Antibody binding to a DUF3630 family protein

The target is a DUF3630 family protein from Thalassotalea euphylliae: MQQLTPSSSLAISAVWQRDDHLDIRFDGEFDEEDFTPLTQRVLDRLDNARVLENIPGADRHNVRFSLQLAGQNGYFVLNFEVYSQSCWLAAESDSELLILTELHHLLSGGT

The starting binder is an antibody Fv: VH: EVQLVESGGGLVQPGGSLRLSCAASEFTVSDNEMSWVRQAPGKGLEWVSVIDPNGYISYADSVKGRFTISRDSSKNTLYLQMNSLRAEDTAVYYCARGDYVMGFLYWGQGTLVTVSS VL: DIQMTQPPSPLFASVGDRVTITCRASQSVKKDLAWYQQKPGKAPKLLIYKASNLHSGVPSRFSGSGSETEFTLTISSLQPDDFATYYCQQYMYIPTTFGQGTKVEIK

Here is the predicted structure of the unmutated complex.
Amino acid sequence: MQQLTPSSSLAISAVWQRDDHLDIRFDGEFDEEDFTPLTQRVLDRLDNARVLENIPGADRHNVRFSLQLAGQNGYFVLNFEVYSQSCWLAAESDSELLILTELHHLLSGGT
Amino acid sequence: EVQLVESGGGLVQPGGSLRLSCAASEFTVSDNEMSWVRQAPGKGLEWVSVIDPNGYISYADSVKGRFTISRDSSKNTLYLQMNSLRAEDTAVYYCARGDYVMGFLYWGQGTLVTVSS
Amino acid sequence: DIQMTQPPSPLFASVGDRVTITCRASQSVKKDLAWYQQKPGKAPKLLIYKASNLHSGVPSRFSGSGSETEFTLTISSLQPDDFATYYCQQYMYIPTTFGQGTKVEIK
Repeated sequence: MQQLTPSSSLAISAVWQRDDHLDIRFDGEFDEEDFTPLTQRVLDRLDNARVLENIPGADRHNVRFSLQLAGQNGYFVLNFEVYSQSCWLAAESDSELLILTELHHLLSGGT
Repeated sequence: EVQLVESGGGLVQPGGSLRLSCAASEFTVSDNEMSWVRQAPGKGLEWVSVIDPNGYISYADSVKGRFTISRDSSKNTLYLQMNSLRAEDTAVYYCARGDYVMGFLYWGQGTLVTVSS
Repeated sequence: DIQMTQPPSPLFASVGDRVTITCRASQSVKKDLAWYQQKPGKAPKLLIYKASNLHSGVPSRFSGSGSETEFTLTISSLQPDDFATYYCQQYMYIPTTFGQGTKVEIK
């Protein structure tokens, strides 16, 4: 029997930076009920983020958001796929690459 | 001091068009997140549209396809082109400067748009 | 879209009263919640941002609290200048959305 309002207890366990995205690993498996709380978990580490578009799905979820960091605005998509258990945060263009490096630090547990 | 001054409101028939302007002082429109927010007589506030420094644009569903937000950096002015106007578009239209931290920090005094036969 | 719900208007109060106005979001907006004051014929004026931060120049009798889905604006001792309509706004999500407003009127 499932909890009435399950909140994800999953934590970010690792973040790897690739050329134009960050791969994000949680400390357990997620399903579609976790999309909202896990999006919140990622965005909790980021100040001054704004959700521009939330594209819900059964086995995948995409959240387009903008971020103001160090005087720069950037656009990103946070992606979840249940089948592959993948989560990644992609830059929308090359102009976000410096911001992506800062996001890597913030998501990796900088306090 | 920062000022936002709207203009271009008036009386228009349904199906008509108007272009609203918002002249800004003491800051650069193209460097800031700018929105239009409206308030029908005796009603609450409704966000209409936003344009940000990077050119991101979004509209409320009620106005998509009919309204166009734009700006002119040489005149430091924000615009709202309103086409195919309907009675429910009757409102005071405010321009507002916002940011990610403070919401809508600065507001103009508004310009009234009345859509009536 | 995120629905923001405020208590029905009007809210009757006397000078000196402690006034609380609640705002509920249909889903979590973290702390991205602003409060505005509006008087008839005037534009809204920012009071509180990020749920609890007092905007510069706003009297200290105003305070905000809450996070996620439930937020409160408090006026610790109502003054004559405080009879107005108060709106909450979430700005975590586009479209940004406002509560319907709560008018504070003299009892």

The site spans helical residues T36, Q40, L43 and D44, loop residue N48, and strand residues A49 to L52, N54, R64, S66 to Q68, N73 and Y75. Target residues carry no prefix, while H: and L: mark the antibody's heavy and light chains, each numbered sequentially. Every structure and binding outcome here is computed, and none comes from an experiment. Each design is built from and compared with the reference, the best so far, which is initially the starting Fv.

1. What happens when H:N54D, H:Y100F and L:D32S are combined? The design ranks far worse. In the reference, H:N54 in CDR-H2 hydrogen-bonds to N73 and rests against Y75, H:Y100 in CDR-H3 hydrogen-bonds to S66, and L:D32 in CDR-L1 only grazes A49. The mutant has no reliable predicted placement, so the cause cannot be traced.

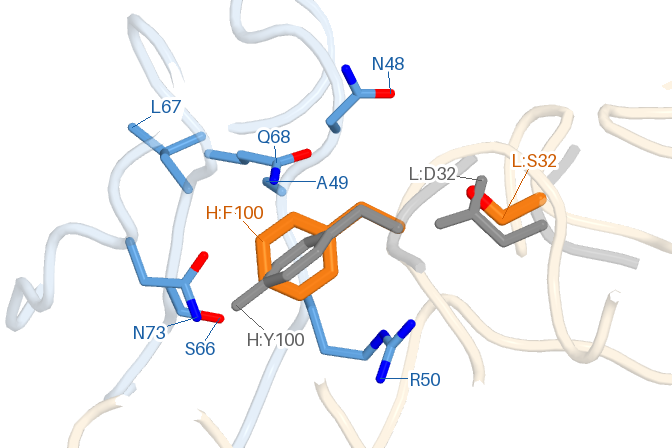
H:Y100F and L:D32S near target residues N48 to R50 and S66, with old side chains gray, new ones orange and the target blue. Dashes in these pictures mark polar contacts in a single prediction; the text counts only contacts that most of the models share.

2. How does H:Y100F fare alone? It is predicted to bind more weakly. The tyrosine lies across N48 to R50 and S66 to Q68. Phenylalanine keeps much of that packing but loses L67 and S66, including the hydrogen bond, which suggests that the hydroxyl helps seat the ring.

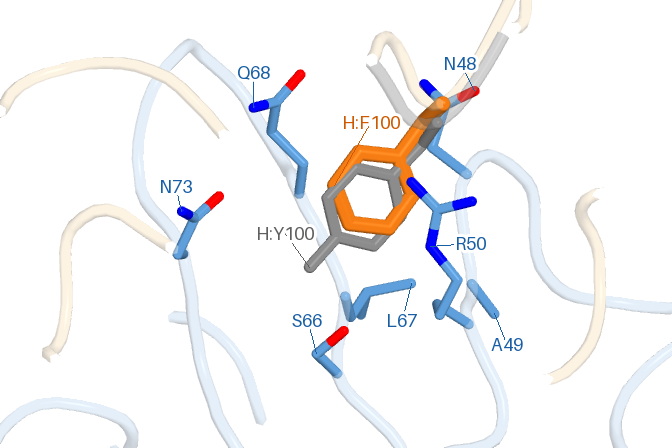
H:Y100F beside target residues N48 to R50 and S66 to Q68.

3. What about H:Y56F with L:Y93H? The pair is predicted to be tolerated, with no real change in rank, and the reference stays. H:F56 in CDR-H2 still covers L52 and Y75, and L:H93 in CDR-L3 still meets V51, although H:Y100 loses A49. Neither tyrosine hydroxyl had a hydrogen bond to the target, so other rings can plausibly substitute.

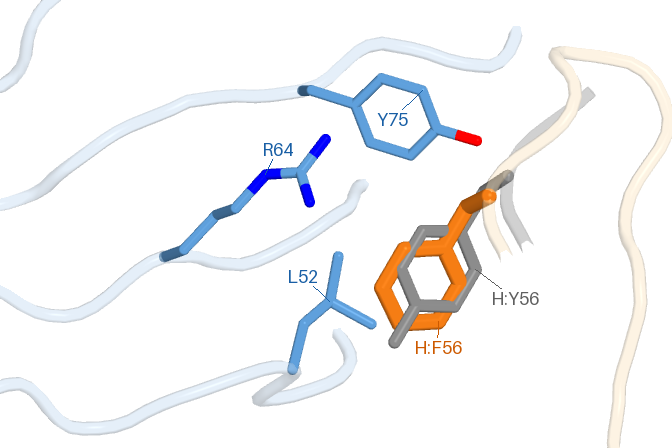
H:Y56F with target residues L52, R64 and Y75.

4. Where do H:D52Y and H:Y56S take the design? It is far less likely to bind, by the model, and its position is uncertain. H:D52 in CDR-H2 had hydrogen-bonded to Y75, beside the ring of H:Y56. Crowding at the first position or lost hydrophobic cover at the second could be responsible.

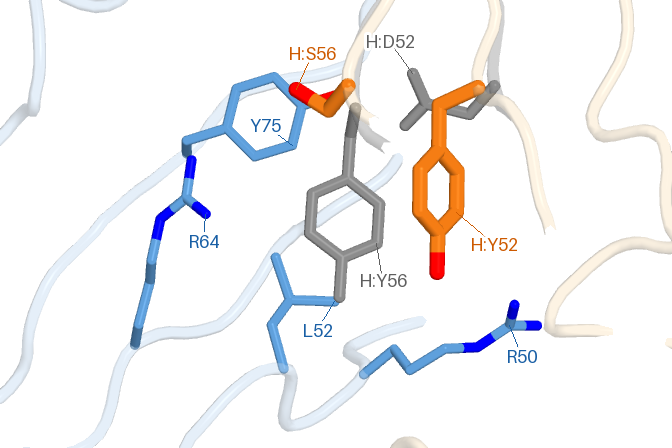
H:D52Y and H:Y56S laid onto the earlier pose, near target residues R50, L52 and Y75.

5. And H:D52E together with H:Y100D? The calculation strongly disfavors them and settles on no clear arrangement. Glutamate keeps the charge but lengthens the side chain that bonded to Y75, while aspartate replaces a broad aromatic surface with a small acid. Either may disrupt the fit.

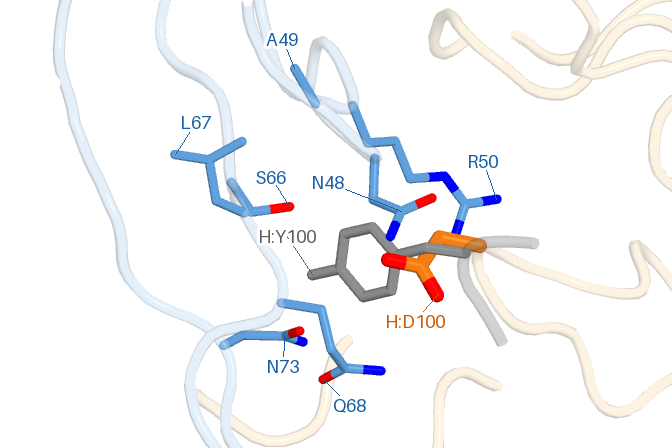
H:Y100D near target residues R50, S66 and Q68.

6. What follows from H:Y100D, L:Y91F and L:I94V? This design ranks far worse, with no trustworthy complex. In CDR-L3, L:Y91 and L:I94 had used their backbones to bond to R50 and V51, and the isoleucine also touched R50 and L52. Those two mutations are conservative, making the loss of the H:Y100 ring the likelier cause, though it is not isolated.

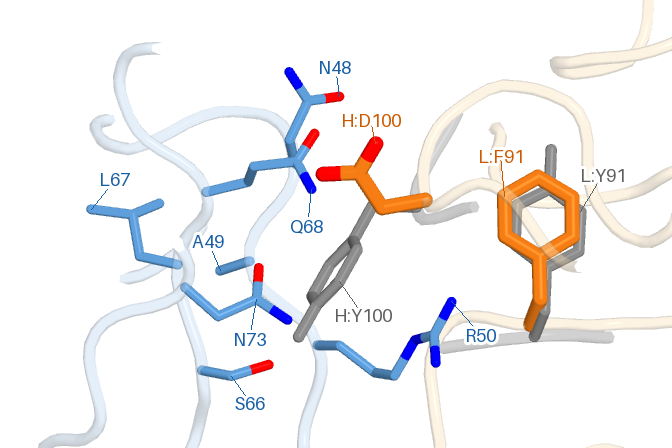
H:Y100D and L:Y91F around target residues N48 to R50 and S66.

7. How do H:N54D and H:Y100F behave alongside L:M92F? Binding is predicted to be much weaker, and the Fv cannot be placed with confidence. L:M92 in CDR-L3 had paired its backbone with that of V51. The two heavy-chain mutations also appeared in design 1, and H:Y100F alone cost less, so suspicion falls on the charge introduced beside N73 and Y75.

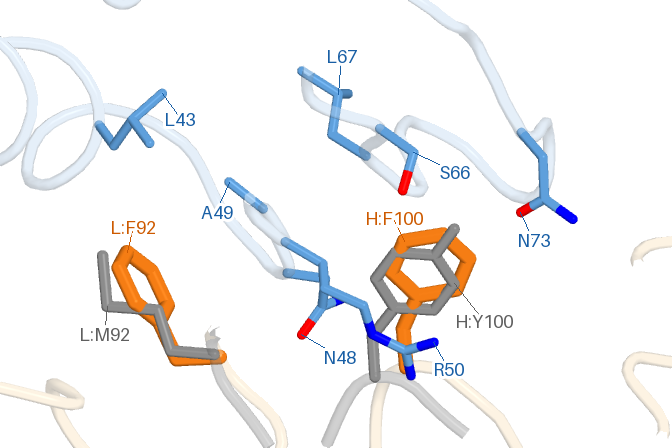
H:Y100F and L:M92F near target residues L43, R50 and S66.

8. Suppose H:Y100F is paired with L:K30R? The design is disfavored by the calculation. H:F100 again lacks the S66 hydrogen bond. In CDR-L1, lysine had touched Q40, bonded to the L43 backbone and formed a salt bridge with D44, whereas arginine bonds only to the backbones of L43 and A49. Since H:Y100F is unfavorable alone, the arginine's own effect is unclear.

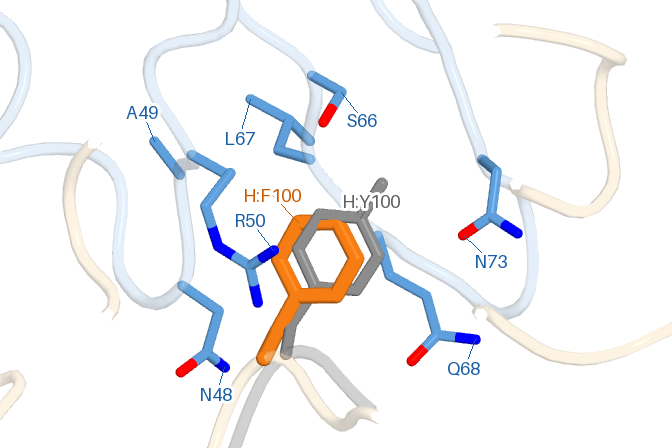
H:Y100F among target residues N48 to R50, S66 and N73.

9. What do H:N54S and H:Y56L do? They are predicted to be severely damaging, leaving no dependable structure to inspect. Both original residues leaned on Y75. Serine has less reach toward N73 and leucine lacks a flat aromatic face, but their effects cannot be separated here.

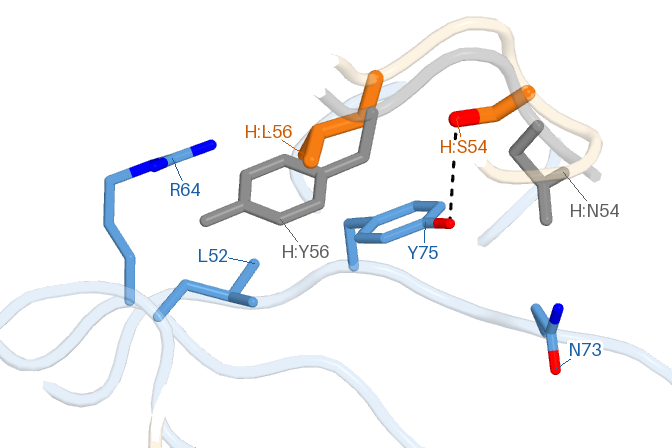
H:N54S and H:Y56L near target residues L52, N73 and Y75.

10. How does the site respond to H:E33R, H:N54F and L:I94L? The design is much less likely to bind, by the model, and its orientation is unresolved. H:E33 in CDR-H1 had formed a salt bridge with R50, so arginine would probably turn attraction into repulsion. Added bulk beside N73 and a reshaped side chain against L52 may also contribute.

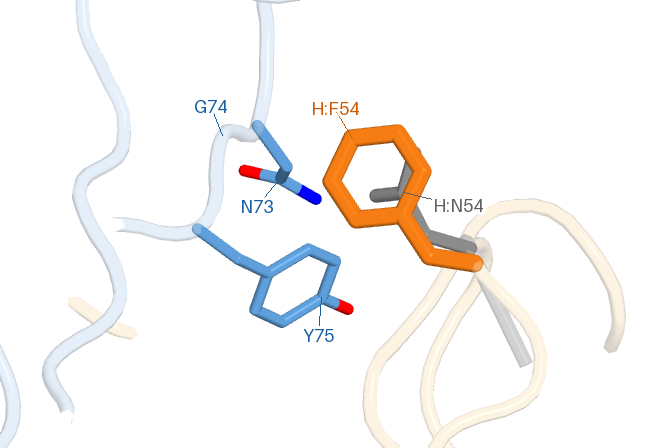
H:N54F laid onto the earlier pose, beside target residues N73, G74 and Y75.

11. What is the effect of H:P53H? It ranks about level with the reference, which is retained. This CDR-H2 proline scarcely reaches N73, whereas histidine lies against it. An added contact need not improve a prediction.

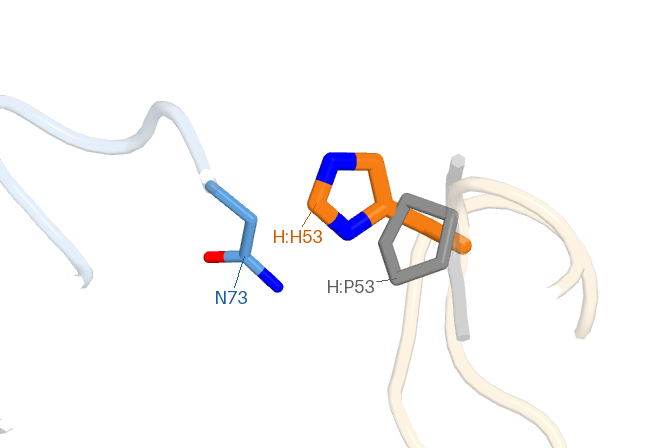
H:P53H next to target residue N73.

12. What comes of H:N54G, H:Y56W and L:K30R? The design is predicted to bind more tightly, and all three mutations enter the new reference. Glycine gives up the N73 bond but makes a backbone hydrogen bond to Y75, which H:D52 now also nestles against. Tryptophan keeps L52 and Y75 covered. Arginine bonds to the L43 and A49 backbones and touches D44 without a salt bridge. H:Y100 loses A49 and L:I94 loses L52. A closer fit around Y75 may explain the gain, but no single mutation can claim it.

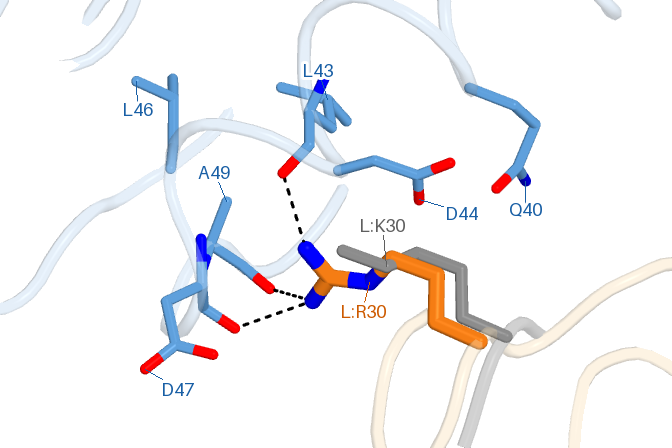
L:K30R with target residues Q40, L43, D44 and A49.

13. What do H:W56F and L:M92Y bring? They are predicted to be advantageous, and both pass into the reference. The smaller heavy-chain ring still meets L52 and Y75. Methionine had touched Q40 and L43, while tyrosine touches L43 and V51 and preserves the backbone bond to V51. H:Y100 regains A49, L:R30 reaches Q40, and L:S28 now bonds to Q40 through its side chain rather than its backbone. The tyrosine may suit this hydrophobic patch, although the credit remains with the pair.

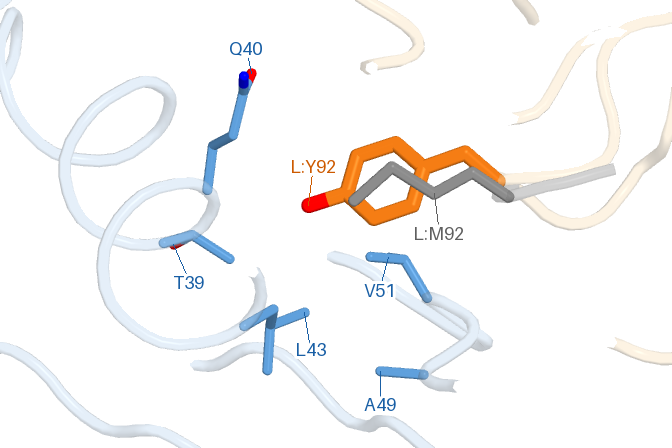
L:M92Y near target residues Q40, L43 and V51.

14. How does H:G54S compare? It ranks far worse. Serine replaces the backbone bond to Y75 with a side-chain bond and adds packing there. L:R30 gains packing against D44, but L:S28 and L:R30 lose contacts with Q40, and H:Y100 loses A49. These shifts do not readily explain so large a drop. Possibly the loop needs a backbone conformation that glycine, and the original asparagine, adopt more easily.

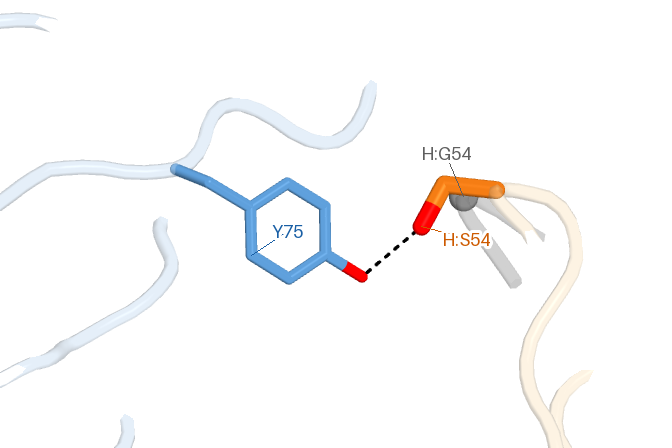
H:G54S beside target residue Y75.

15. What about L:I94F? It is less likely to bind, by the model. Like isoleucine in the reference, phenylalanine touches R50 and L52 and keeps the backbone bond to V51. However, H:Y100 loses A49 and L:Y92 loses L43, so the larger ring may nudge its neighbors out of place.

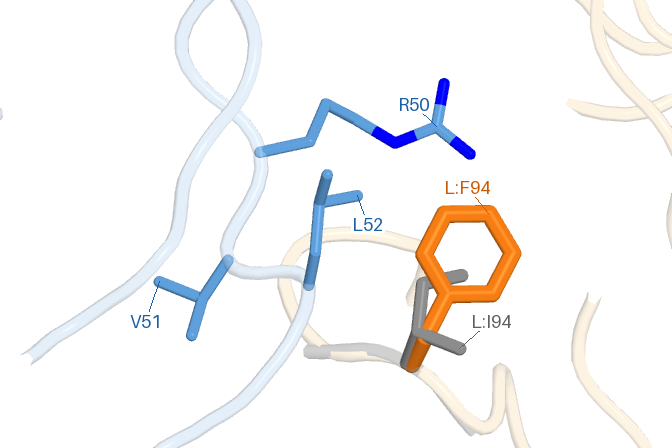
L:I94F with target residues R50, V51 and L52.

16. What does L:R30S change? It is favored by the calculation and becomes the reference. In the preceding reference, arginine touches Q40 and forms a salt bridge with D44. Serine keeps Q40 and hydrogen-bonds to D44, while L:Y92 loses L43. The contacts alone do not account for the gain, though a short polar side chain may cost less to immobilize and strip of water.

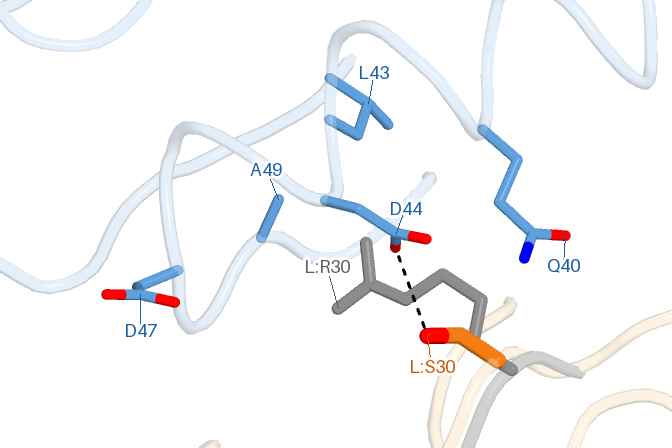
L:R30S near target residues Q40, L43 and D44.

The best design overall is design 16, which ranks far better than the start and has a confidently predicted interface. It carries H:N54G, H:Y56F, L:K30S and L:M92Y: VH: EVQLVESGGGLVQPGGSLRLSCAASEFTVSDNEMSWVRQAPGKGLEWVSVIDPGGFISYADSVKGRFTISRDSSKNTLYLQMNSLRAEDTAVYYCARGDYVMGFLYWGQGTLVTVSS VL: DIQMTQPPSPLFASVGDRVTITCRASQSVSKDLAWYQQKPGKAPKLLIYKASNLHSGVPSRFSGSGSETEFTLTISSLQPDDFATYYCQQYYYIPTTFGQGTKVEIK

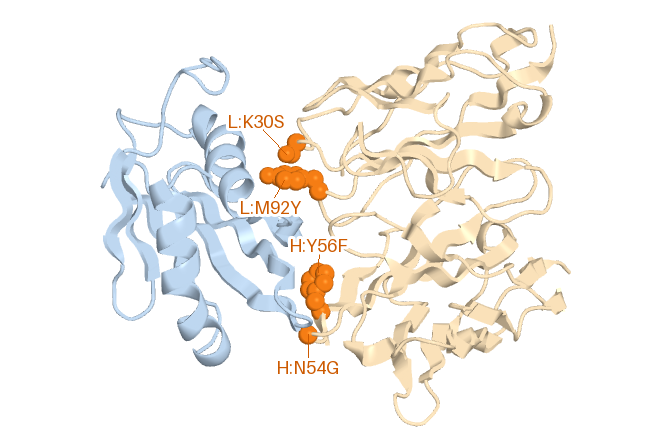
The final complex, with the target pale blue, the binder pale orange and side chains that differ from the start as orange spheres.

What, then, does this target want? At the center, the predictions favor H:Y100, with its ring spread over the strands and its hydroxyl bonded to S66 and N73. The favored design also keeps acidic H:E33 against R50, and backbone bonds from L:Y91, L:Y92 and L:I94 to R50 and V51. Around Y75, the predictions favor a short acid at H:D52, glycine at H:G54 and an aromatic ring such as H:F56. Rings at L:Y92 and L:Y93 cover V51, and small polar L:S28 and L:S30 meet Q40 and D44 on the helix.

The predictions disfavor removing the H:Y100 hydroxyl, putting serine in place of H:G54 and enlarging L:I94 to phenylalanine. Reversing the charge of H:E33, enlarging H:D52 and removing the ring at H:F56 also look unfavorable, though these are tested only in combination with other mutations.